The target is thiamine-phosphate synthase.

Target sequence: MEINYELYLITDRRFLKGRQLKKVVEDAILGGVTIVQVREKDVSTREFYNVAKEVKEVTDYYKVPIIINDRLDIAQAIDASGVHLGQKDMHLNIAREILGKDKIIGISVGNVKEALQAQNNGADYLGIGTIFPTGSKKDVDAIIGIDGLSKIKDSISIPSVAIGGINKTNFKDVLKTGIEGISVISAILDEDDIKLAANNLLINK

Starting minibinder sequence: SELDAKLDAFTARFERENGVTFSPAEAERLKAAFKRNAGDNFAEISDEGEQYVLFSMFAASFYVKLRR

Modelled complex:
Amino acid sequence: MEINYELYLITDRRFLKGRQLKKVVEDAILGGVTIVQVREKDVSTREFYNVAKEVKEVTDYYKVPIIINDRLDIAQAIDASGVHLGQKDMHLNIAREILGKDKIIGISVGNVKEALQAQNNGADYLGIGTIFPTGSKKDVDAIIGIDGLSKIKDSISIPSVAIGGINKTNFKDVLKTGIEGISVISAILDEDDIKLAANNLLINK
Amino acid sequence: SELDAKLDAFTARFERENGVTFSPAEAERLKAAFKRNAGDNFAEISDEGEQYVLFSMFAASFYVKLRR
């Protein structure tokens, strides 16, 4: 299965502003989002499952891949397209053993060594960050900038997306590195017009 | 330089272990790309075995891209 990583939405219900999650995700997809990650922190397993299942109804309808952050068990329970793991999460090799060869596994990396290790261990894609300062994610490591992004991207041969502080004012500079896509949270979700916000992050239309 | 000599030896080792050959121009490009992109990570590693592991993963990735 070949995945389009061009515009990678990560959900964060703190930006809902009274809107329904399904409608926000639908509008984002209609605006050009090509892949969706469900990210929930500090919630029960059951709540995460319910949120993920709700999002999957929308992503299945539009045939957009759904990725679960961290939780292999939630990904299995909803039959997600795959998982995304950080450096402190389950080891990639163990996640692959659990999920099998057909599920997508993405790994967060912040330097060339991490990127090469993840690629060598069979990651399907990398999330490269943090590019710019951001308040959307906790536990931000060093800010690597465009130069750091280029060094990592140029060292690997698998697909990758840039993550962290990317928005309508800087995304074109990020794409000049040749990265396959950008991943955003607030750049879409903190906007009133979700569909327009997503569309404004597309370079060719 | 001492770094250049080490990377040349690592390249020869990679070629031998993987049954591949870089042209002289490709080997120079590999060395230059490695210094530019992985040099900071490499400088933090004191164990030569671990140094080679990093280099070999980079070289494998580089080789794949050369053959696209």

All structures and effects described here come from comparing computed models, not from measurements.

The first mutant carries K65M, in the binder's third helix. K65 hydrogen-bonds to the backbone of target D154 and I156 and rests against target I156 and S157. The predicted interaction loses much of its strength against the starting design, which remains the baseline for comparison. The mutant has no reliable bound position. Methionine is nearly as long as lysine but lacks its charged amino group, so the loss of those hydrogen bonds is a likely cause.

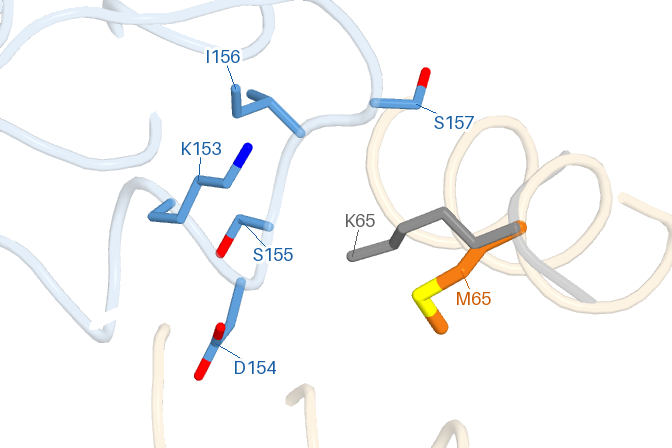
K65M overlaid on the earlier design's pose near target K153 to S157, with the old side chain in gray, the new one in orange and target residues in blue. Throughout, dashed lines are the polar contacts of just the one model drawn; the discussion ignores those that don't recur across predictions.

One turn back along that helix, S61V replaces a serine that hydrogen-bonds to target Q119 and to the backbone of target S155 and S157. Once S61V is in the sequence, affinity is predicted to be far lower, and the serine stays. Where the mutant would sit is uncertain. Valine has no hydroxyl to make these bonds, and its branched side chain may also crowd the target's backbone.

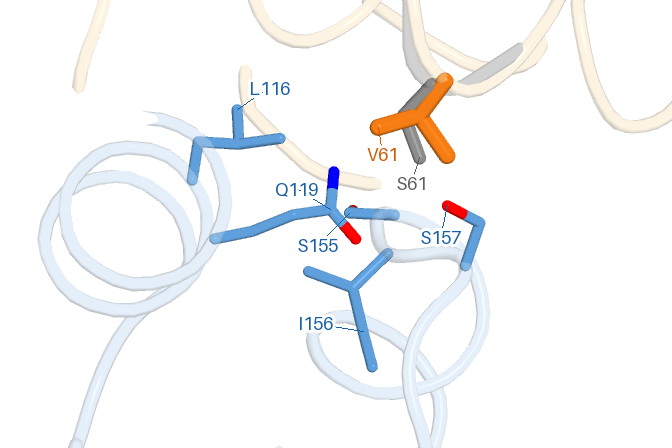
S61V overlaid on the earlier pose, beside target Q119, S155 and S157.

F58K puts a lysine in place of a helix 3 phenylalanine whose ring lies against target L116 and S155. The modelled interface is far worse than the baseline's, so the change is dropped. No dependable complex emerges, probably because a flexible, charged side chain makes a poor cover for the target's nonpolar leucine.

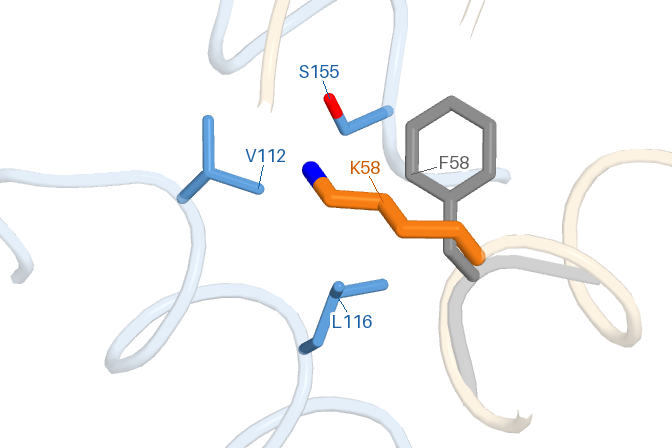
F58K overlaid on the earlier pose, with target V112, L116 and S155.

In the binder's second helix, N41Y replaces an asparagine that touches target N111 and K113 and hydrogen-bonds to the backbone of target V112 and K113. When it is applied, predicted binding stays about the same, and the baseline keeps N41. The tyrosine contacts only target N111. Either the asparagine's hydrogen bonds add little, or the ring makes up for their loss.

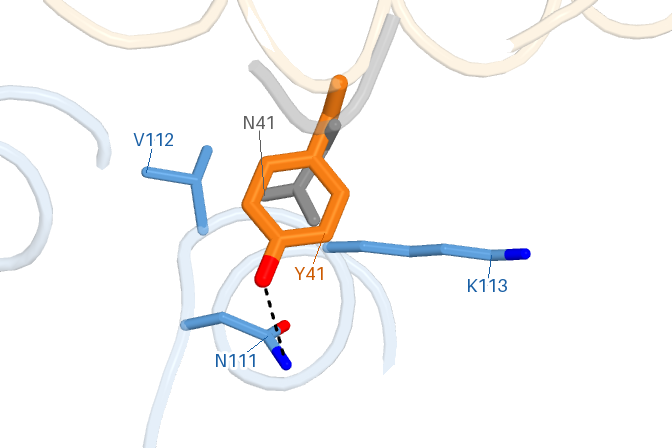
N41Y beside target N111, V112 and K113.

The next mutant pairs K65A with R68T. Binder K65 engages target D154, I156 and S157, while R68, at the binder's tail, leans on target S157 and hydrogen-bonds to its backbone. The computed effect on binding is strongly negative, and neither change is kept. The mutant cannot be placed with confidence. Both new side chains are probably too short to reach the target's backbone. Given K65M, losing the lysine could be enough, so the cost of R68T is unknown.

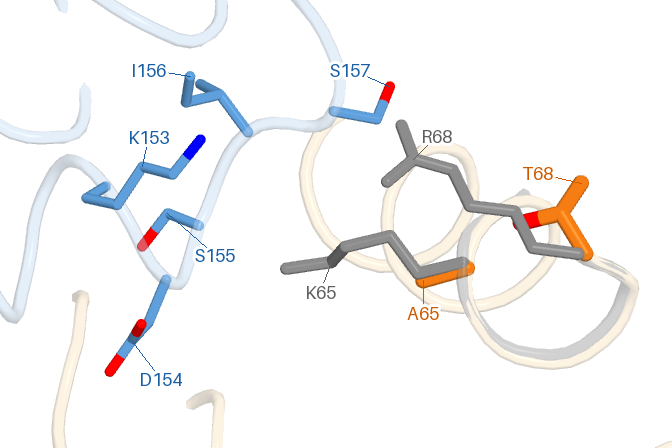
K65A and R68T overlaid on the earlier pose, along target K153 to S157.

F58V and R68Q together alter the binder's ring on target L116 and S155 and its arginine on target S157. This mutant's interaction is predicted to be much weaker than the baseline's, and it is set aside. Its bound arrangement is unresolved. Valine is nonpolar but may be too small to fill the ring's place, and glutamine has neither arginine's charge nor its reach. The two effects cannot be separated here.

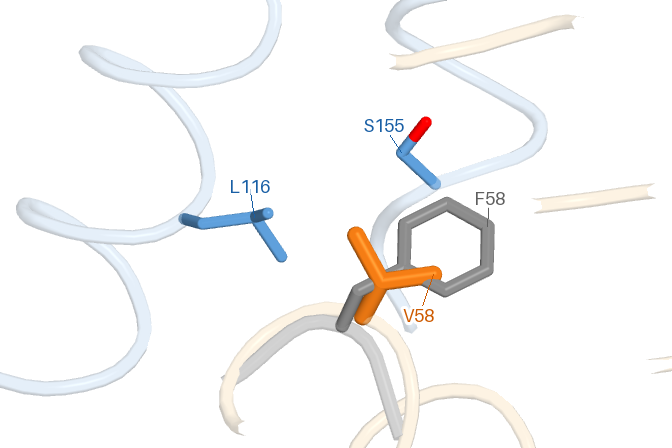
F58V overlaid on the earlier pose, facing target L116 and S155.

R36E reverses the charge of a helix 2 residue that only grazes target K151. With it in the sequence, expected affinity is essentially unchanged, and R36 stays. The glutamate also just brushes K151. Opposite charges might seem an easy gain, but at the rim of an interface water screens their attraction, which may be why the swap matters so little.

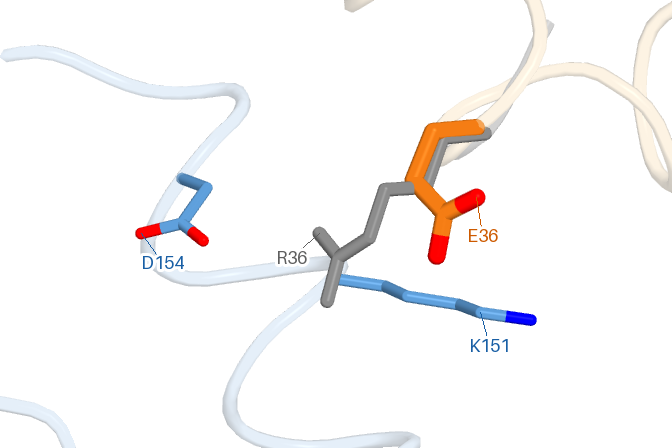
R36E near target K151 and D154.

L54E introduces a negative charge in helix 3, where the leucine lies against target K113. The resulting interface is likely far worse than that of the baseline, and the change is discarded. There is no trustworthy pose from which to read new contacts. Much of a lysine side chain is hydrocarbon, so the leucine may be using K113 as a nonpolar surface, where a carboxylate would be costly to bury.

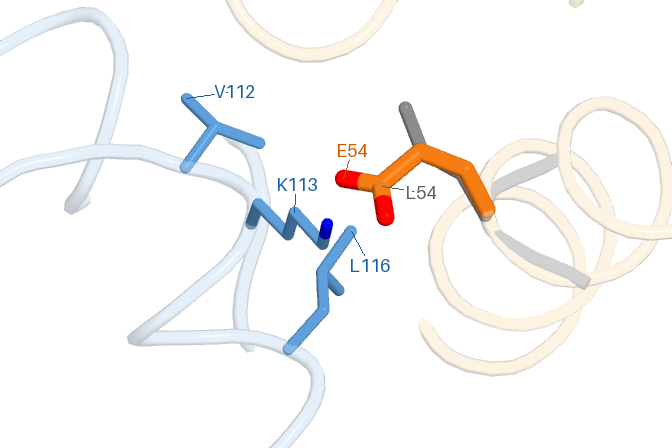
L54E overlaid on the earlier pose, with target V112, K113 and L116.

L54F exchanges the same leucine, resting on target K113, for an aromatic residue. When it is applied, binding is expected to strengthen, and this mutant becomes the baseline. F54 keeps the contact with K113 and also reaches target V112 and L116. Nearby, binder S61 gains contact with target I156 and gives up its hydrogen bond to the backbone of target S157. The larger ring probably covers more of a nonpolar patch, which would also explain why glutamate fares badly here.

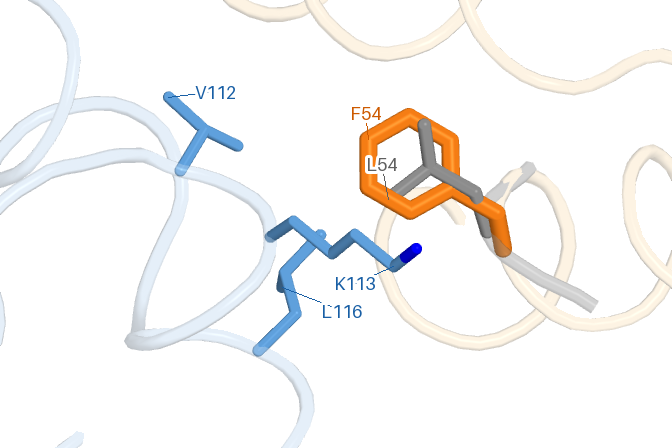
L54F against target V112, K113 and L116.

K65R and R68P come next. In the baseline, K65 hydrogen-bonds to the backbone of target D154 and I156, and R68 to that of target S157. The predicted effect on binding is strongly negative, so both are rejected. R65 keeps the bond to D154 and touches target S155, but loses I156 and S157, while P68 makes no lasting contact. Binder S61 and V64 lose their packing on target I156 and S157 respectively, although binder N41 gains contact with target N111. This end of the helix seems to loosen, whether through arginine's broader tip, proline's rigidity and short reach, or both.

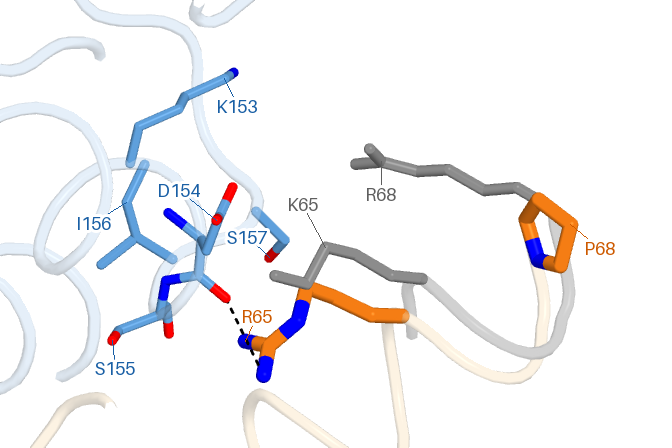
K65R and R68P beside target K153 to S157.

M57R changes a helix 3 methionine that lies across target L116, Q117 and N120. The modelled interaction loses a great deal of strength against the baseline, and M57 is retained. No convincing bound pose is found. Methionine can mould itself to a leucine and its polar neighbours, whereas arginine probably forces a charge into a spot sheltered from water.

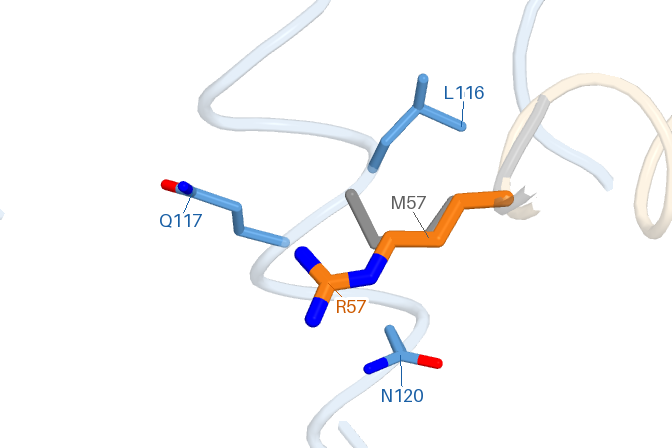
M57R overlaid on the earlier pose, with target L116, Q117 and N120.

V53E and A60R add two charged residues to helix 3, at positions with no consistent target contact. Once both are in the sequence, predicted affinity is higher, and the pair joins the baseline. Neither new side chain holds a steady contact either, so the contacts do not explain the gain. Longer-range electrostatics or a more stable helix could contribute, and neither change can be credited alone.

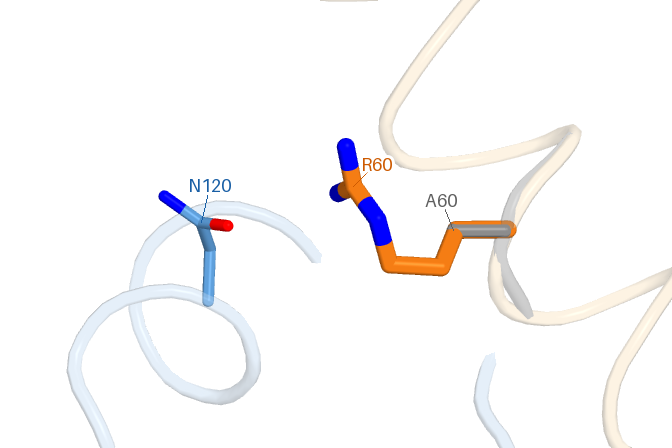
A60R with target N120.

A25E replaces a helix 2 alanine that has no regular contact with the target. The computed interface is better than the baseline's, so E25 is carried forward. The glutamate finds no steady partner on the target either. Any benefit is presumably indirect, perhaps through the binder's overall charge or fold.

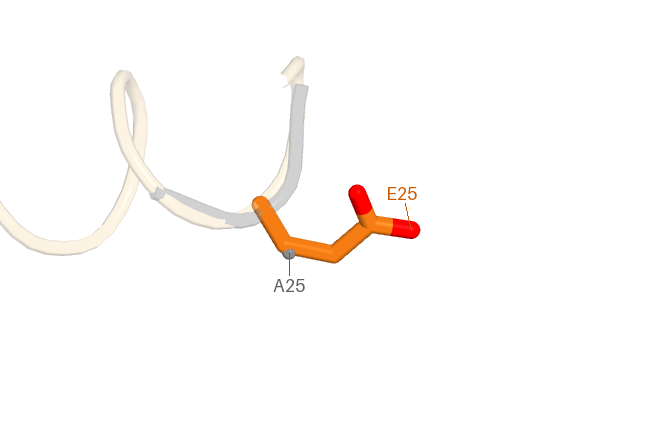
A25E, with no target residue close enough to be drawn.

N41E returns to the binder asparagine that touches target N111 and K113 and hydrogen-bonds to the backbone of target V112 and K113. With this change applied, binding is predicted to tighten, and the mutant is the new baseline. E41 keeps both backbone bonds and now lies against target N111 and V112. V112 and K113 begin a target helix, where exposed backbone NH groups typically favor a negative charge. A carboxylate probably caps that helix better than neutral asparagine or tyrosine can.

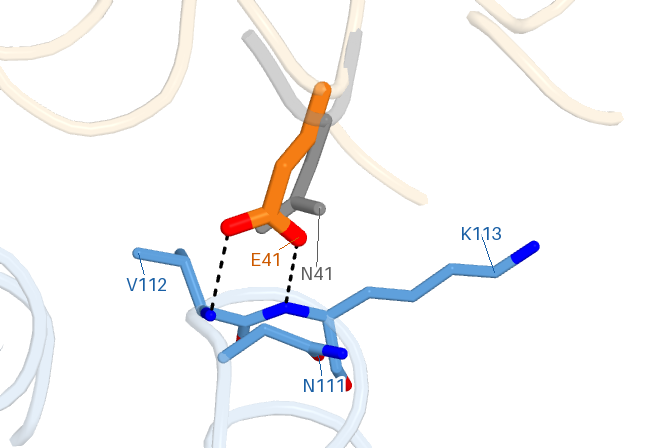
N41E at target N111, V112 and K113.

E41N and R60A restore two starting residues. E41 holds the backbone of target V112 and K113, while R60 only skims target N120. The expected effect on binding is strongly negative, and the baseline keeps E41 and R60. The mutant has no well-defined place on the target. Losing the proposed helix cap may contribute, and R60 may matter more than its faint contact suggests. Yet the starting design forms a complex with both N41 and A60, so the contacts do not account for the size of the drop.

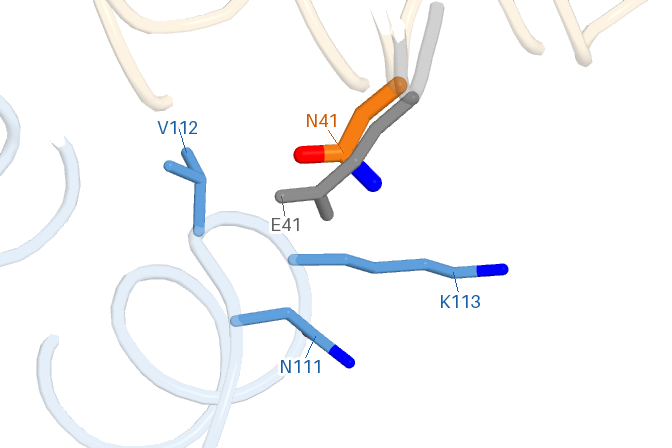
E41N with target N111, V112 and K113.

N37Y enlarges a helix 2 residue that sits against target K151. The predicted interaction loses strength relative to the baseline, so N37 stays. The tyrosine keeps the contact with K151 and adds one with target D154, which leaves the loss without an obvious cause. One possibility is that a bulky ring shields these charged residues from water while offering them little in return.

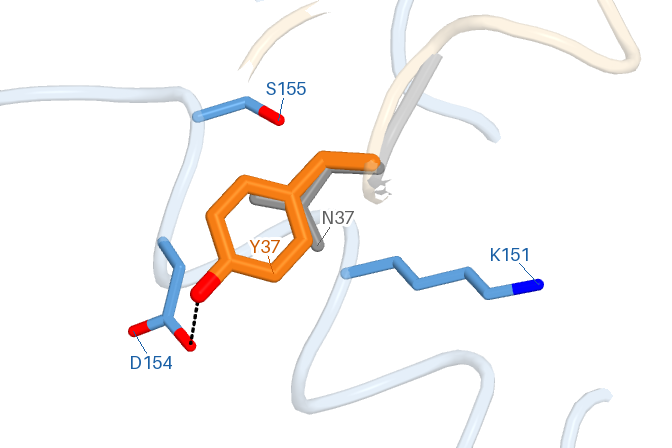
N37Y near target K151, D154 and S155.

E41Y puts a tyrosine in place of the glutamate that contacts target N111 and V112 and bonds to the backbone of target V112 and K113. Once it is in the sequence, modelled affinity is lower, and E41 remains. Y41 lies against target K113 and hydrogen-bonds to it, but both backbone bonds are gone. Binder S61 also trades its bond to the backbone of target S157 for contact with target I156. Tyrosine roughly matches asparagine at this position yet falls short of glutamate, which fits a preference for a charged helix cap.

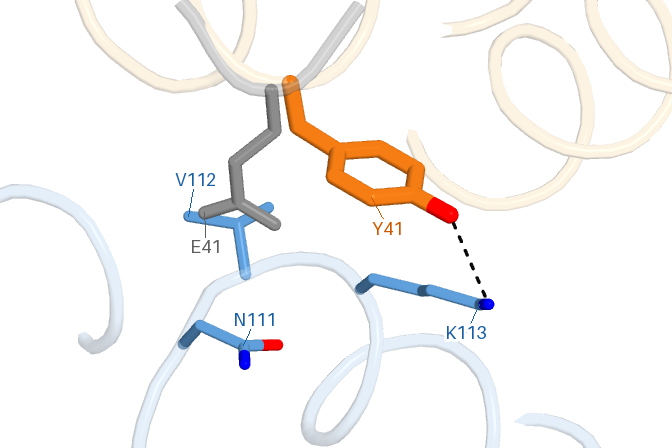
E41Y beside target N111, V112 and K113.

The best design overall carries A25E, N41E, V53E, L54F and A60R. It is predicted to bind far better than the starting design, and its interface is modelled with confidence.

Final sequence: SELDAKLDAFTARFERENGVTFSPEEAERLKAAFKRNAGDEFAEISDEGEQYEFFSMFARSFYVKLRR

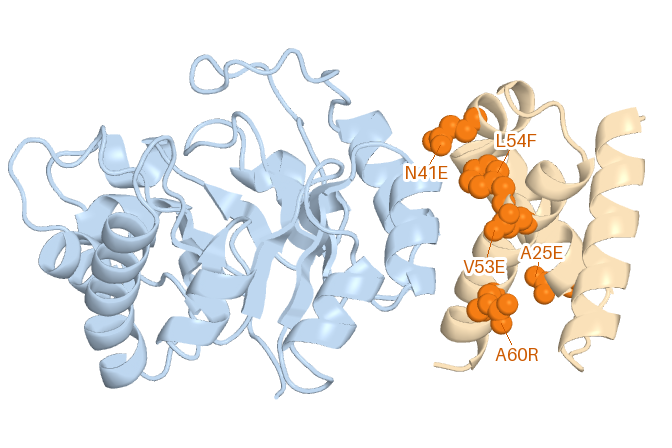
The whole final complex, with the target in pale blue, the binder in pale orange and the side chains that differ from the start as orange spheres.

For this target, the predictions favor a binder with a nonpolar centre and hydrogen bonds to the target's backbone on either side. The centre is binder F54, M57 and F58, gathered around target L116. It does best with large hydrophobic side chains, including phenylalanine over leucine at 54, and the charged residue tried at each of these positions is heavily penalized.

On one side, binder position 41 favors glutamate, facing the backbone of target V112 and K113. On the other, the models prefer a small hydroxyl at binder position 61, for target Q119, S155 and S157, and lysine at 65, for the backbone of target D154 and I156. Nonpolar replacements at 61 and 65 are best avoided. Binder V64 and R68 complete the contact with target S157, although R68 is never changed alone and its own contribution is uncertain.

At the rim near target K151, reversing the charge at binder position 36 brings no predicted gain, and asparagine is preferred to a bulky tyrosine at 37. Outside the steady contacts, the predictions favor binder E25 and the pairing of E53 with R60, for reasons the modelled interface does not reveal.